Mutations in a minibinder against an HNH domain-containing protein

The target is an HNH domain-containing protein.

Target sequence: MKPPHAERKRDLLLAVCSLAPPAADGACAWCAEPLPPRRRIWCSDRCGDAFWANHWWSVARSAAKRRDRYRCRRCGTRAPKRPSRAAFRTEPAYKTAMRAYRAARRTERLEVNHIDPALGRHGQLSCVHHLDNLETLCPACHKVHTSALRTERASA

Starting binder sequence: RRYRFYDFERYFRRLIKNSEDDREYEDFWRFMMRYMGRGRRRRDEREDEDIGEDIEEDMEEFFQEFMQEFFGDR

The two are predicted to dock like this:
């Protein structure tokens, strides 16, 4: 059995991460404060959680949406609202509304954008996923952003 | 490959059984357990809103990524 890649990559990322100050032996790998007697890597679960939320894509994406209160940072729009069963007189009417909601959610749900995508992308673990490099956008604002970038390149 | 959530303890025990030093996996495993536990609570607190479904999708995606990291390419 090979060792888990994520823990090996954790150590490599910590060596170059701008959010983690250099840590001496016996110090927390995230905040550099001295480790309590029972700790080996992080001084608390909070520091470990912060590391993973700034480096593991799906965790960082979820954390970014939560930080942004599930609203687009540019226009404030929320994702489509789930229908309430109580608003419908019949089960068929409710099911129709739910199908529309699911379709809308698939195409209008909030997305998380990398503010500086410069050094490319990367697998699931990367400093490119630092929370301060992420913003939550609705598809419309994301499309406007992407179109603006293409126009700038074309006029160059 | 898709992994089933109800199997994750079985997968993890197999991983530990094949390693003489389970400390190598302890940090990531503990994080996964905390993340999934928090995610379930947040989903349940918001289940009557559009956000609960989003939380569920993020949890499922993380679980698949986690399992691919340990058991992918096998």
């Amino acid at each position: 059995m090979k060792p888990p890649h994520a823990e090996r990559k954790r150590d490599l990322l910590l060596a170059v991460c701008s959010l983690a100050p250099p840590a001496a032996d016996g110090a927390c790998a995230w905040c550099a404060e001295p480790l309590p007697p029972r700790r080996r890597i992080w001084c608390s679960d909070r520091c470990g959680d912060a590391f993973w939320a700034n480096h593991w894509w799906s965790v960082a994406r979820s954390a970014a949406k939560r930080r942004d209160r599930y609203r687009c940072r540019r226009c404030g729009t929320r994702a489509p609202k789930r229908p309430s069963r109580a608003a419908f007189r019949t089960e068929p009417a409710y099911k129709t509304a739910m199908r529309a909601y699911r379709a809308a959610r698939r195409t209008e749900r909030l997305e998380v954008n990398h503010i500086d995508p410069a050094l490319g992308r990367h697998g699931q673990l990367s400093c490119v996923h630092h929370l301060d490099n992420l913003e939550t956008l609705c598809p419309a604002c994301h499309k406007v952003h992407t179109s603006a970038l293409r126009t700038e390149r074309a006029s160059a | 490959r898709r992994y089933r959530f109800y199997d994750f303890e079985r997968y993890f025990r197999r991983l530990i059984k094949n390693s003489e030093d389970d400390r190598e996996y302890e940090d990531f495993w503990r994080f996964m357990m905390r993340y999934m536990g928090r995610g379930r609570r947040r989903r349940d607190e918001r289940e009557d809103e559009d956000i609960g479904e989003d939380i569920e999708e993020d949890m499922e995606e993380f679980f698949q990524e986690f399992m691919q990291e340990f058991f992918g390419d096998r």

The effect of every mutation is inferred from predicted complexes, so structures and outcomes alike are computed rather than measured.

With the starting binder as the template, R34H/F62Y is predicted to bind much more weakly. In the template, R34 in helix 2 forms salt bridges with target D45 and D49, and F62 in helix 3 rests on target W56 and V59. Histidine is shorter than arginine and mostly neutral, while tyrosine brings a hydroxyl to a nonpolar patch. Either could be costly, but the mutant cannot be placed reliably on the target, so its contacts are unknown.

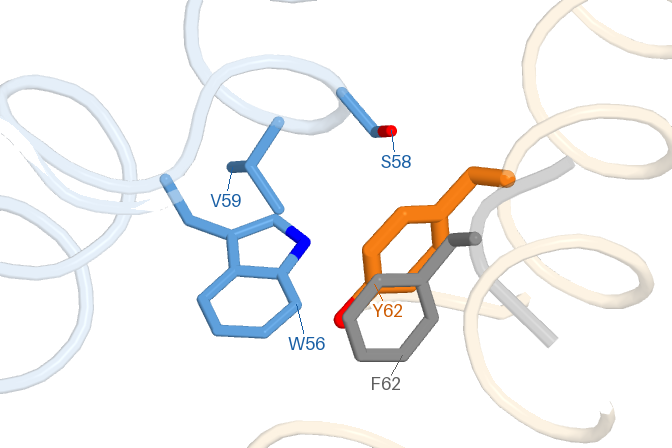
F62Y is shown with target W56, S58 and V59, with the old side chain in gray, the new one in orange and target residues in blue. Each close-up shows one of several predicted models, with close polar atoms joined by dashes; the text goes by what most predictions agree on, which may be fewer bonds.

D58A/E65R is predicted to destabilize the complex severely. Both sites lie in binder helix 3. A58 gives up the aspartate's salt bridges to target R61 and K65 and touches target S58 instead. R65 lies against target W56 and G123, without the glutamate's hydrogen bonds to W56 and S58, and the binder shifts. Removing acids and adding a base may suit this positively charged surface poorly.

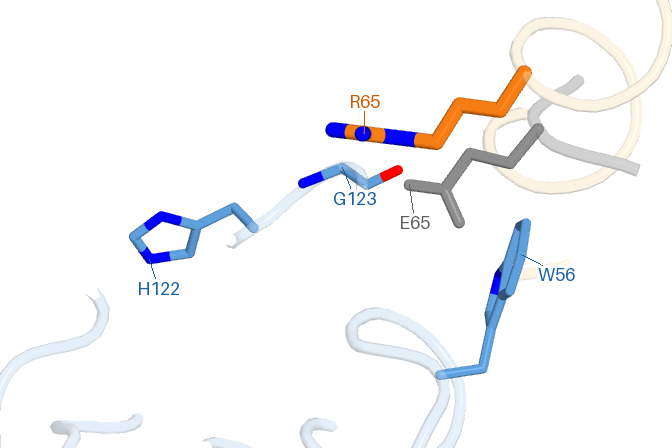
E65R is shown with target W56, H122 and G123, with the old binder overlaid on the new pose.

The mutant E61Y/E69N is predicted to impair binding. Binder Y61 still touches target S58 but cannot replace the glutamate's salt bridge to target R61. Farther along helix 3, E69 only grazes target P4 and W56, and N69 has no lasting contact. The lost charge pair is the likelier cause, although the mutations are not tested separately.

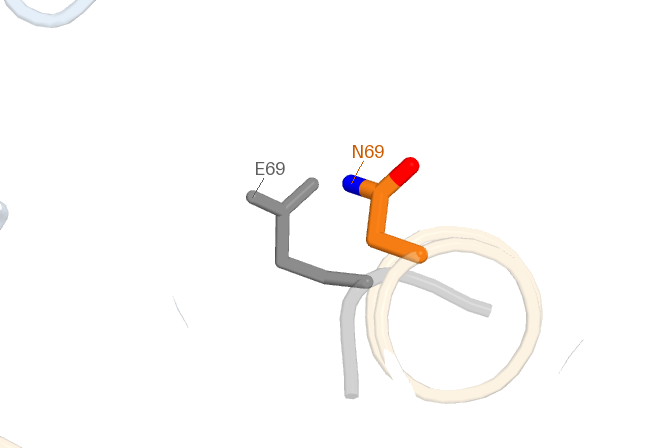
E69N is shown with the old binder overlaid on the new pose and no target residue near enough to draw.

With Y25N/R43F/D58Q, the modelled interaction gets stronger. Binder loop residue Y25 leans on target P3, whereas the small amide of N25 hydrogen-bonds to the backbone of target A6 and E7. Binder Q58 stays against target S62 without the salt bridges to R61 and K65, and position 43 in helix 2 has no persistent contact before or after.

The binder also shifts, bringing its F31 and M32 onto target W56 and pairing the backbone of its D48 with that of target R82, while its D27 loses a salt bridge to target R10. The new hydrogen bonds and nonpolar packing plausibly outweigh the lost charge pairs, but no single mutation can be credited. This mutant becomes the template.

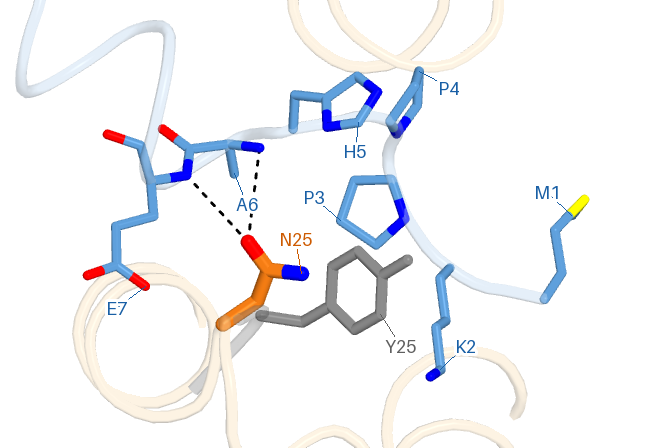
Y25N is shown with target residues M1 through E7.

Q58D/E65S is predicted to bind more weakly than this template. The restored aspartate forms a salt bridge with target K65 and a hydrogen bond with target Y70, while the short serine loses the glutamate's contacts with target W56, W57, S58 and Q124. The pose moves, breaking the hydrogen bonds from binder N25 to target E7 and from binder D48 to target R82. The regained salt bridge apparently does not offset these losses.

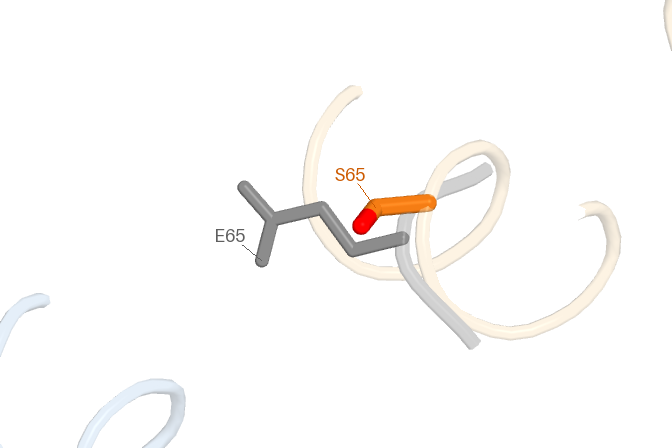
E65S is shown with the old binder overlaid on the new pose and no target residue within drawing range.

D50W/G52Y/E53W, in the loop between binder helices 2 and 3, is predicted to destabilize the complex. In the template, the backbones of D50 and G52 hydrogen-bond to target K81 and R105, respectively, and E53 pairs with target K65. Of the aromatic replacements, only W50 even brushes the target, at Y70 and R82. An acidic, flexible loop probably fits this basic surface better than a bulky, neutral one.

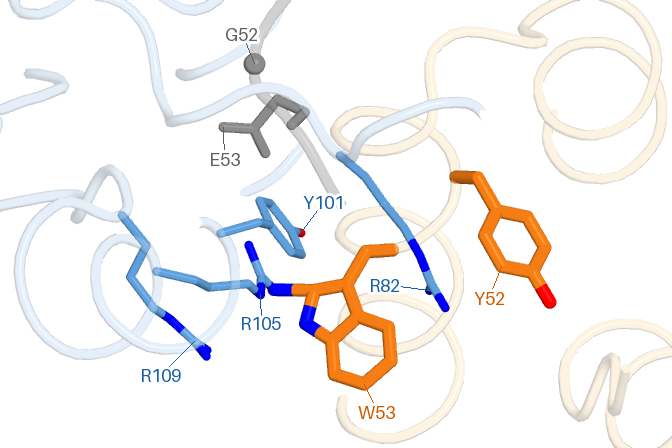
G52Y/E53W is shown with target R82, Y101, R105 and R109, with the old binder overlaid on the new pose.

For E24D/F66H, the modelled interaction gets much weaker. Binder loop residue E24 scarcely reaches target E7, whereas D24 gains a salt bridge to target R10. In helix 3, F66 sits on target W56, but the more polar H66 hydrogen-bonds to the backbone of target M1 and K2. The binder shifts, and its N25 lets go of target A6 and E7. The new polar contacts seem a poor exchange for that anchor and the aromatic packing.

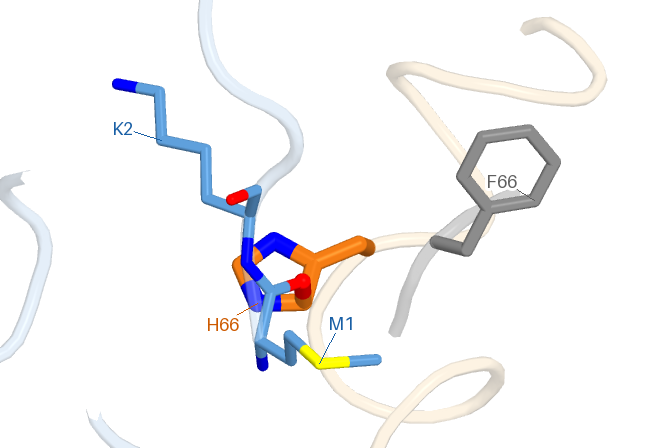
F66H is shown with target M1 and K2, with the old binder overlaid on the new pose.

L15W/E49N/E53Q is predicted to impair binding. In binder helix 1, W15 touches target M1, as the leucine does. In the loop, N49 loses the hydrogen bond to target S84, and Q53 trades a salt bridge with target K65 for a hydrogen bond to target R82. Binder D54 takes over the pairing with K65, but the backbone hydrogen bonds of binder D48, D50 and G52 disappear, suggesting that the replaced acids help position the whole loop.

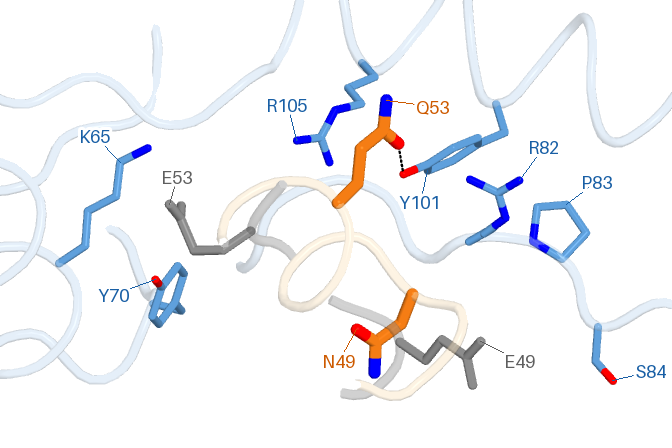
E49N/E53Q is shown with target K65, Y70, R82, P83, S84, Y101 and R105.

E65S/E69V is predicted to bind more tightly. Binder S65 keeps a hydrogen bond to target W56 while dropping the glutamate's other contacts. One helical turn away, V69 gives up a salt bridge to target K9 and nestles against target G123 and L125. The backbones of binder E26 and D27 also gain hydrogen bonds to target E7, although the D27 side chain comes close to that like charge.

A compact nonpolar residue plausibly suits the surface around target L125. E65S also occurs in Q58D/E65S, which is predicted to bind more weakly, so the gain may come from the valine or from the combination. Both mutations are carried forward in the template.

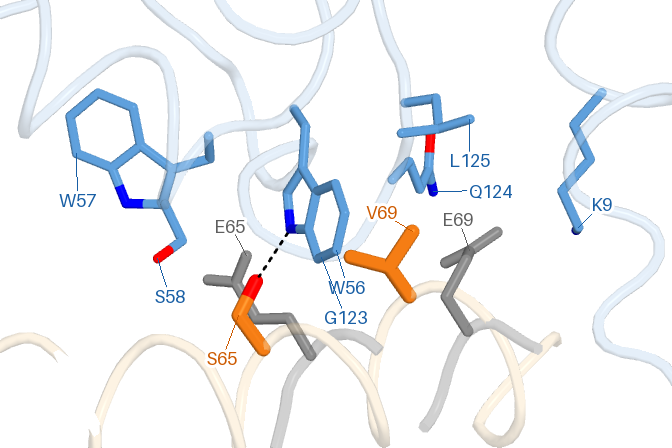
E65S/E69V is shown with target K9, W56, W57, S58, G123, Q124 and L125.

Against the updated template, F31H/E61D is predicted to impair binding greatly. Binder F31, in helix 2, lies among target D49, W52, W56 and V59. H31 hydrogen-bonds to target W42 and D49 but leaves W56 and V59. The shortened acid at binder position 61 still reaches target R61 but no longer R109. Poorer coverage of the hydrophobic patch and the lost salt bridge may both contribute.

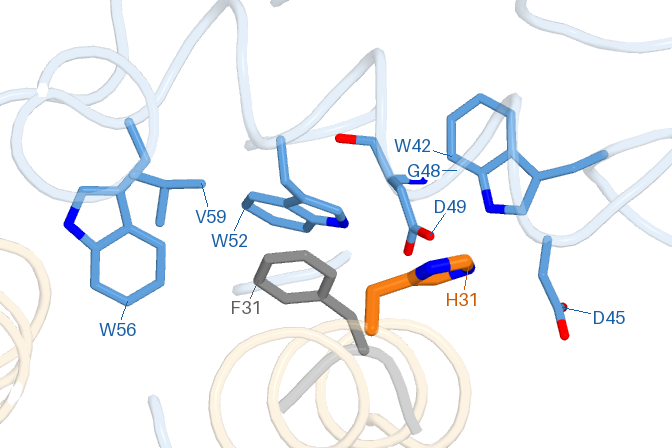
F31H is shown with target W42, D45, G48, D49, W52, W56 and V59.

The mutant I51G/E53S/E61Q is predicted to bind far more weakly. In the template, I51 and E53 both lie against target Y70, E53 pairs with target K65, and E61 pairs with target R61 and R109. Their replacements make only glancing contacts, and binder D48 and E49 lose contacts with target R82. Binder E49 and D50 move onto target Y70 and K65, but this apparently cannot make up for the missing charge and packing.

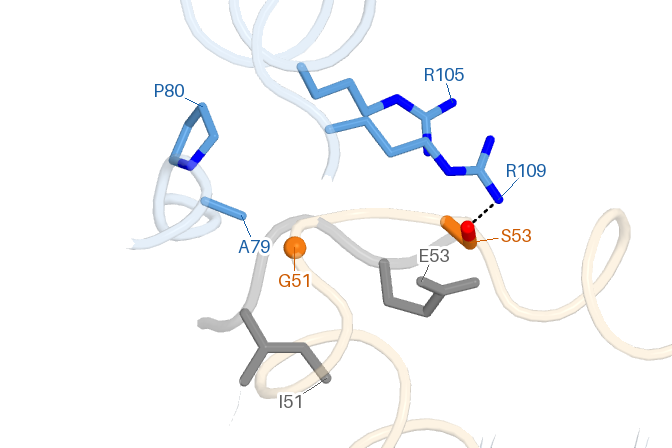
I51G/E53S is shown with target A79, P80, R105 and R109, with the old binder overlaid on the new pose.

With N25H/E49T, the modelled interaction gets weaker. Binder H25 only skims the target's N-terminal residues and lacks the asparagine's hydrogen bonds to the backbone of A6 and E7. Binder T49 leaves target R82 and S84 and just reaches K81. The ring may not reproduce the amide's geometry, and threonine has neither the length nor the charge of glutamate.

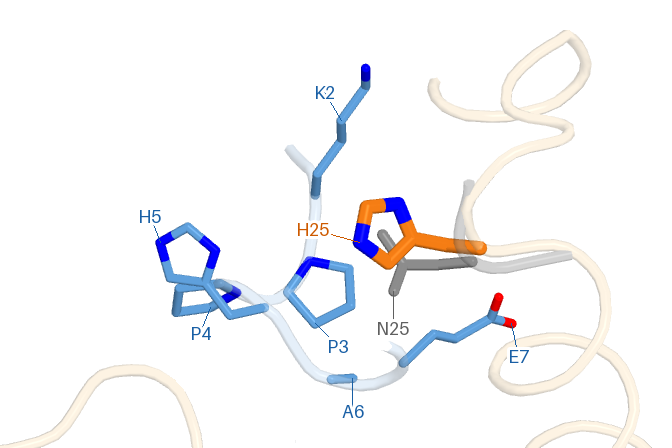
N25H is shown with target residues K2 through E7.

D50V/D54G is predicted to destabilize the complex. Binder V50 loses the backbone hydrogen bond to target K81, and G54 has no side chain to maintain the salt bridge with target R82 or the hydrogen bond with target Y101. Binder D48 and E49 also lose contacts with R82. Valine has the same backbone groups as aspartate, so part of the cost probably comes from a change in the loop's shape.

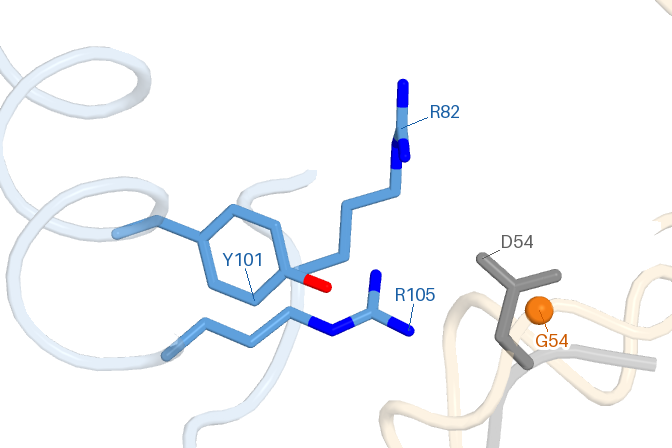
D54G is shown with target R82, Y101 and R105.

L15M/D48F/E53P is predicted to impair binding severely. Binder M15 preserves the contact with target M1. D48 in the template holds target R82 through both its backbone and its charge, whereas F48 settles on target R69 and Y70. Binder P53 still touches Y70 but cannot pair with target K65. The loop rearranges so that binder D50 meets the backbone of target R82, possibly reflecting both the lost acids and proline's rigidity.

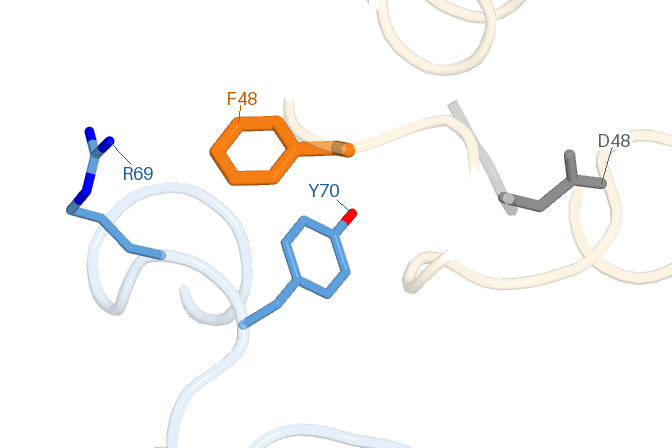
D48F is shown with target R69 and Y70, with the old binder overlaid on the new pose.

For F31H/Q58D, the modelled interaction gets far weaker. Binder H31 again hydrogen-bonds to target D49 and leaves target W56 and V59. Binder D58 keeps the glutamine's hydrogen bond to target S62 and adds contacts with target K65 and Y70, but the pose shifts and binder N25 and F28 lose hydrogen bonds to target E7. Extra polar contacts again appear unable to replace hydrophobic packing.

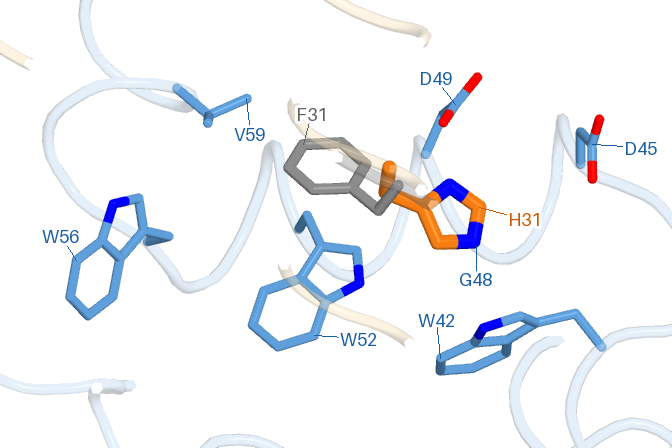
The F31H mutation of F31H/Q58D is shown with target W42, D45, G48, D49, W52, W56 and V59.

E26P/F31H is predicted to destabilize the complex greatly. In the template, E26 begins helix 2 and hydrogen-bonds through its backbone to target E7. Proline has no amide hydrogen and could disrupt that bond, while histidine makes the ring facing target W52, W56 and V59 more polar. The mutant's pose is too uncertain to check either explanation.

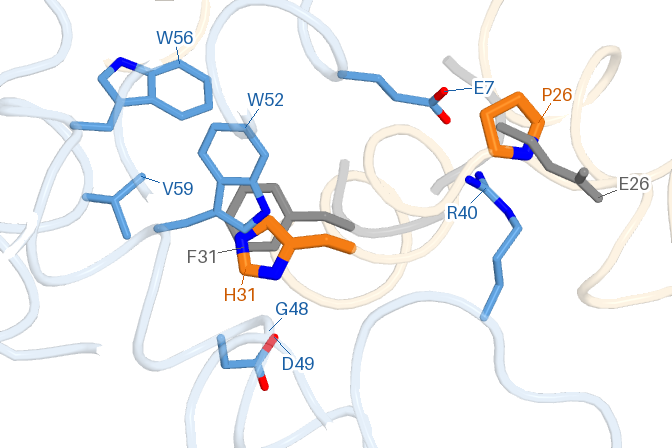
E26P/F31H is shown with target E7, R40, G48, D49, W52, W56 and V59.

The best design overall carries Y25N/R43F/D58Q/E65S/E69V. It is predicted to bind much more tightly than the starting binder, and its interface is modelled with confidence.

Final binder sequence: RRYRFYDFERYFRRLIKNSEDDRENEDFWRFMMRYMGRGRRRFDEREDEDIGEDIEEQMEEFFQSFMQVFFGDR

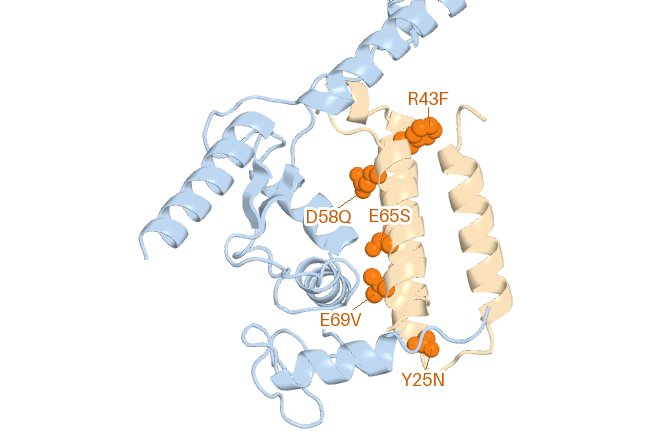
The whole final complex is shown with the target in pale blue, the binder in pale orange and the side chains that differ from the start as orange spheres.

The predictions favor a binder that covers target W52, W56 and V59 with aromatic and other nonpolar side chains, here F28, F31, M32, Y35, F62, F66 and F70. Every mutant with histidine at binder position 31 or 66 is predicted to bind much more weakly. Around this core, the favored binder has a small amide at position 25 for the backbone of target A6 and E7, and arginines at 34 and 38 for the acidic patch of target D45 and D49. It also has glutamine at 58 beside target S62, and serine at 65 combined with a compact nonpolar residue at 69 beside target L125.

Against the basic surface formed by target R61, K65, R82, R105 and R109, the predictions favor acids at binder positions 48, 49, 53, 54, 57 and 61, with D50, I51 and G52 kept in the loop. They disfavor neutralizing that loop, loading it with aromatic residues, or gaining polar contacts at the expense of the hydrophobic core. Not every salt bridge is needed, since those at binder positions 58 and 69 are lost in mutants predicted to improve binding. Because every mutant combines several mutations, each preference at a single position remains an inference.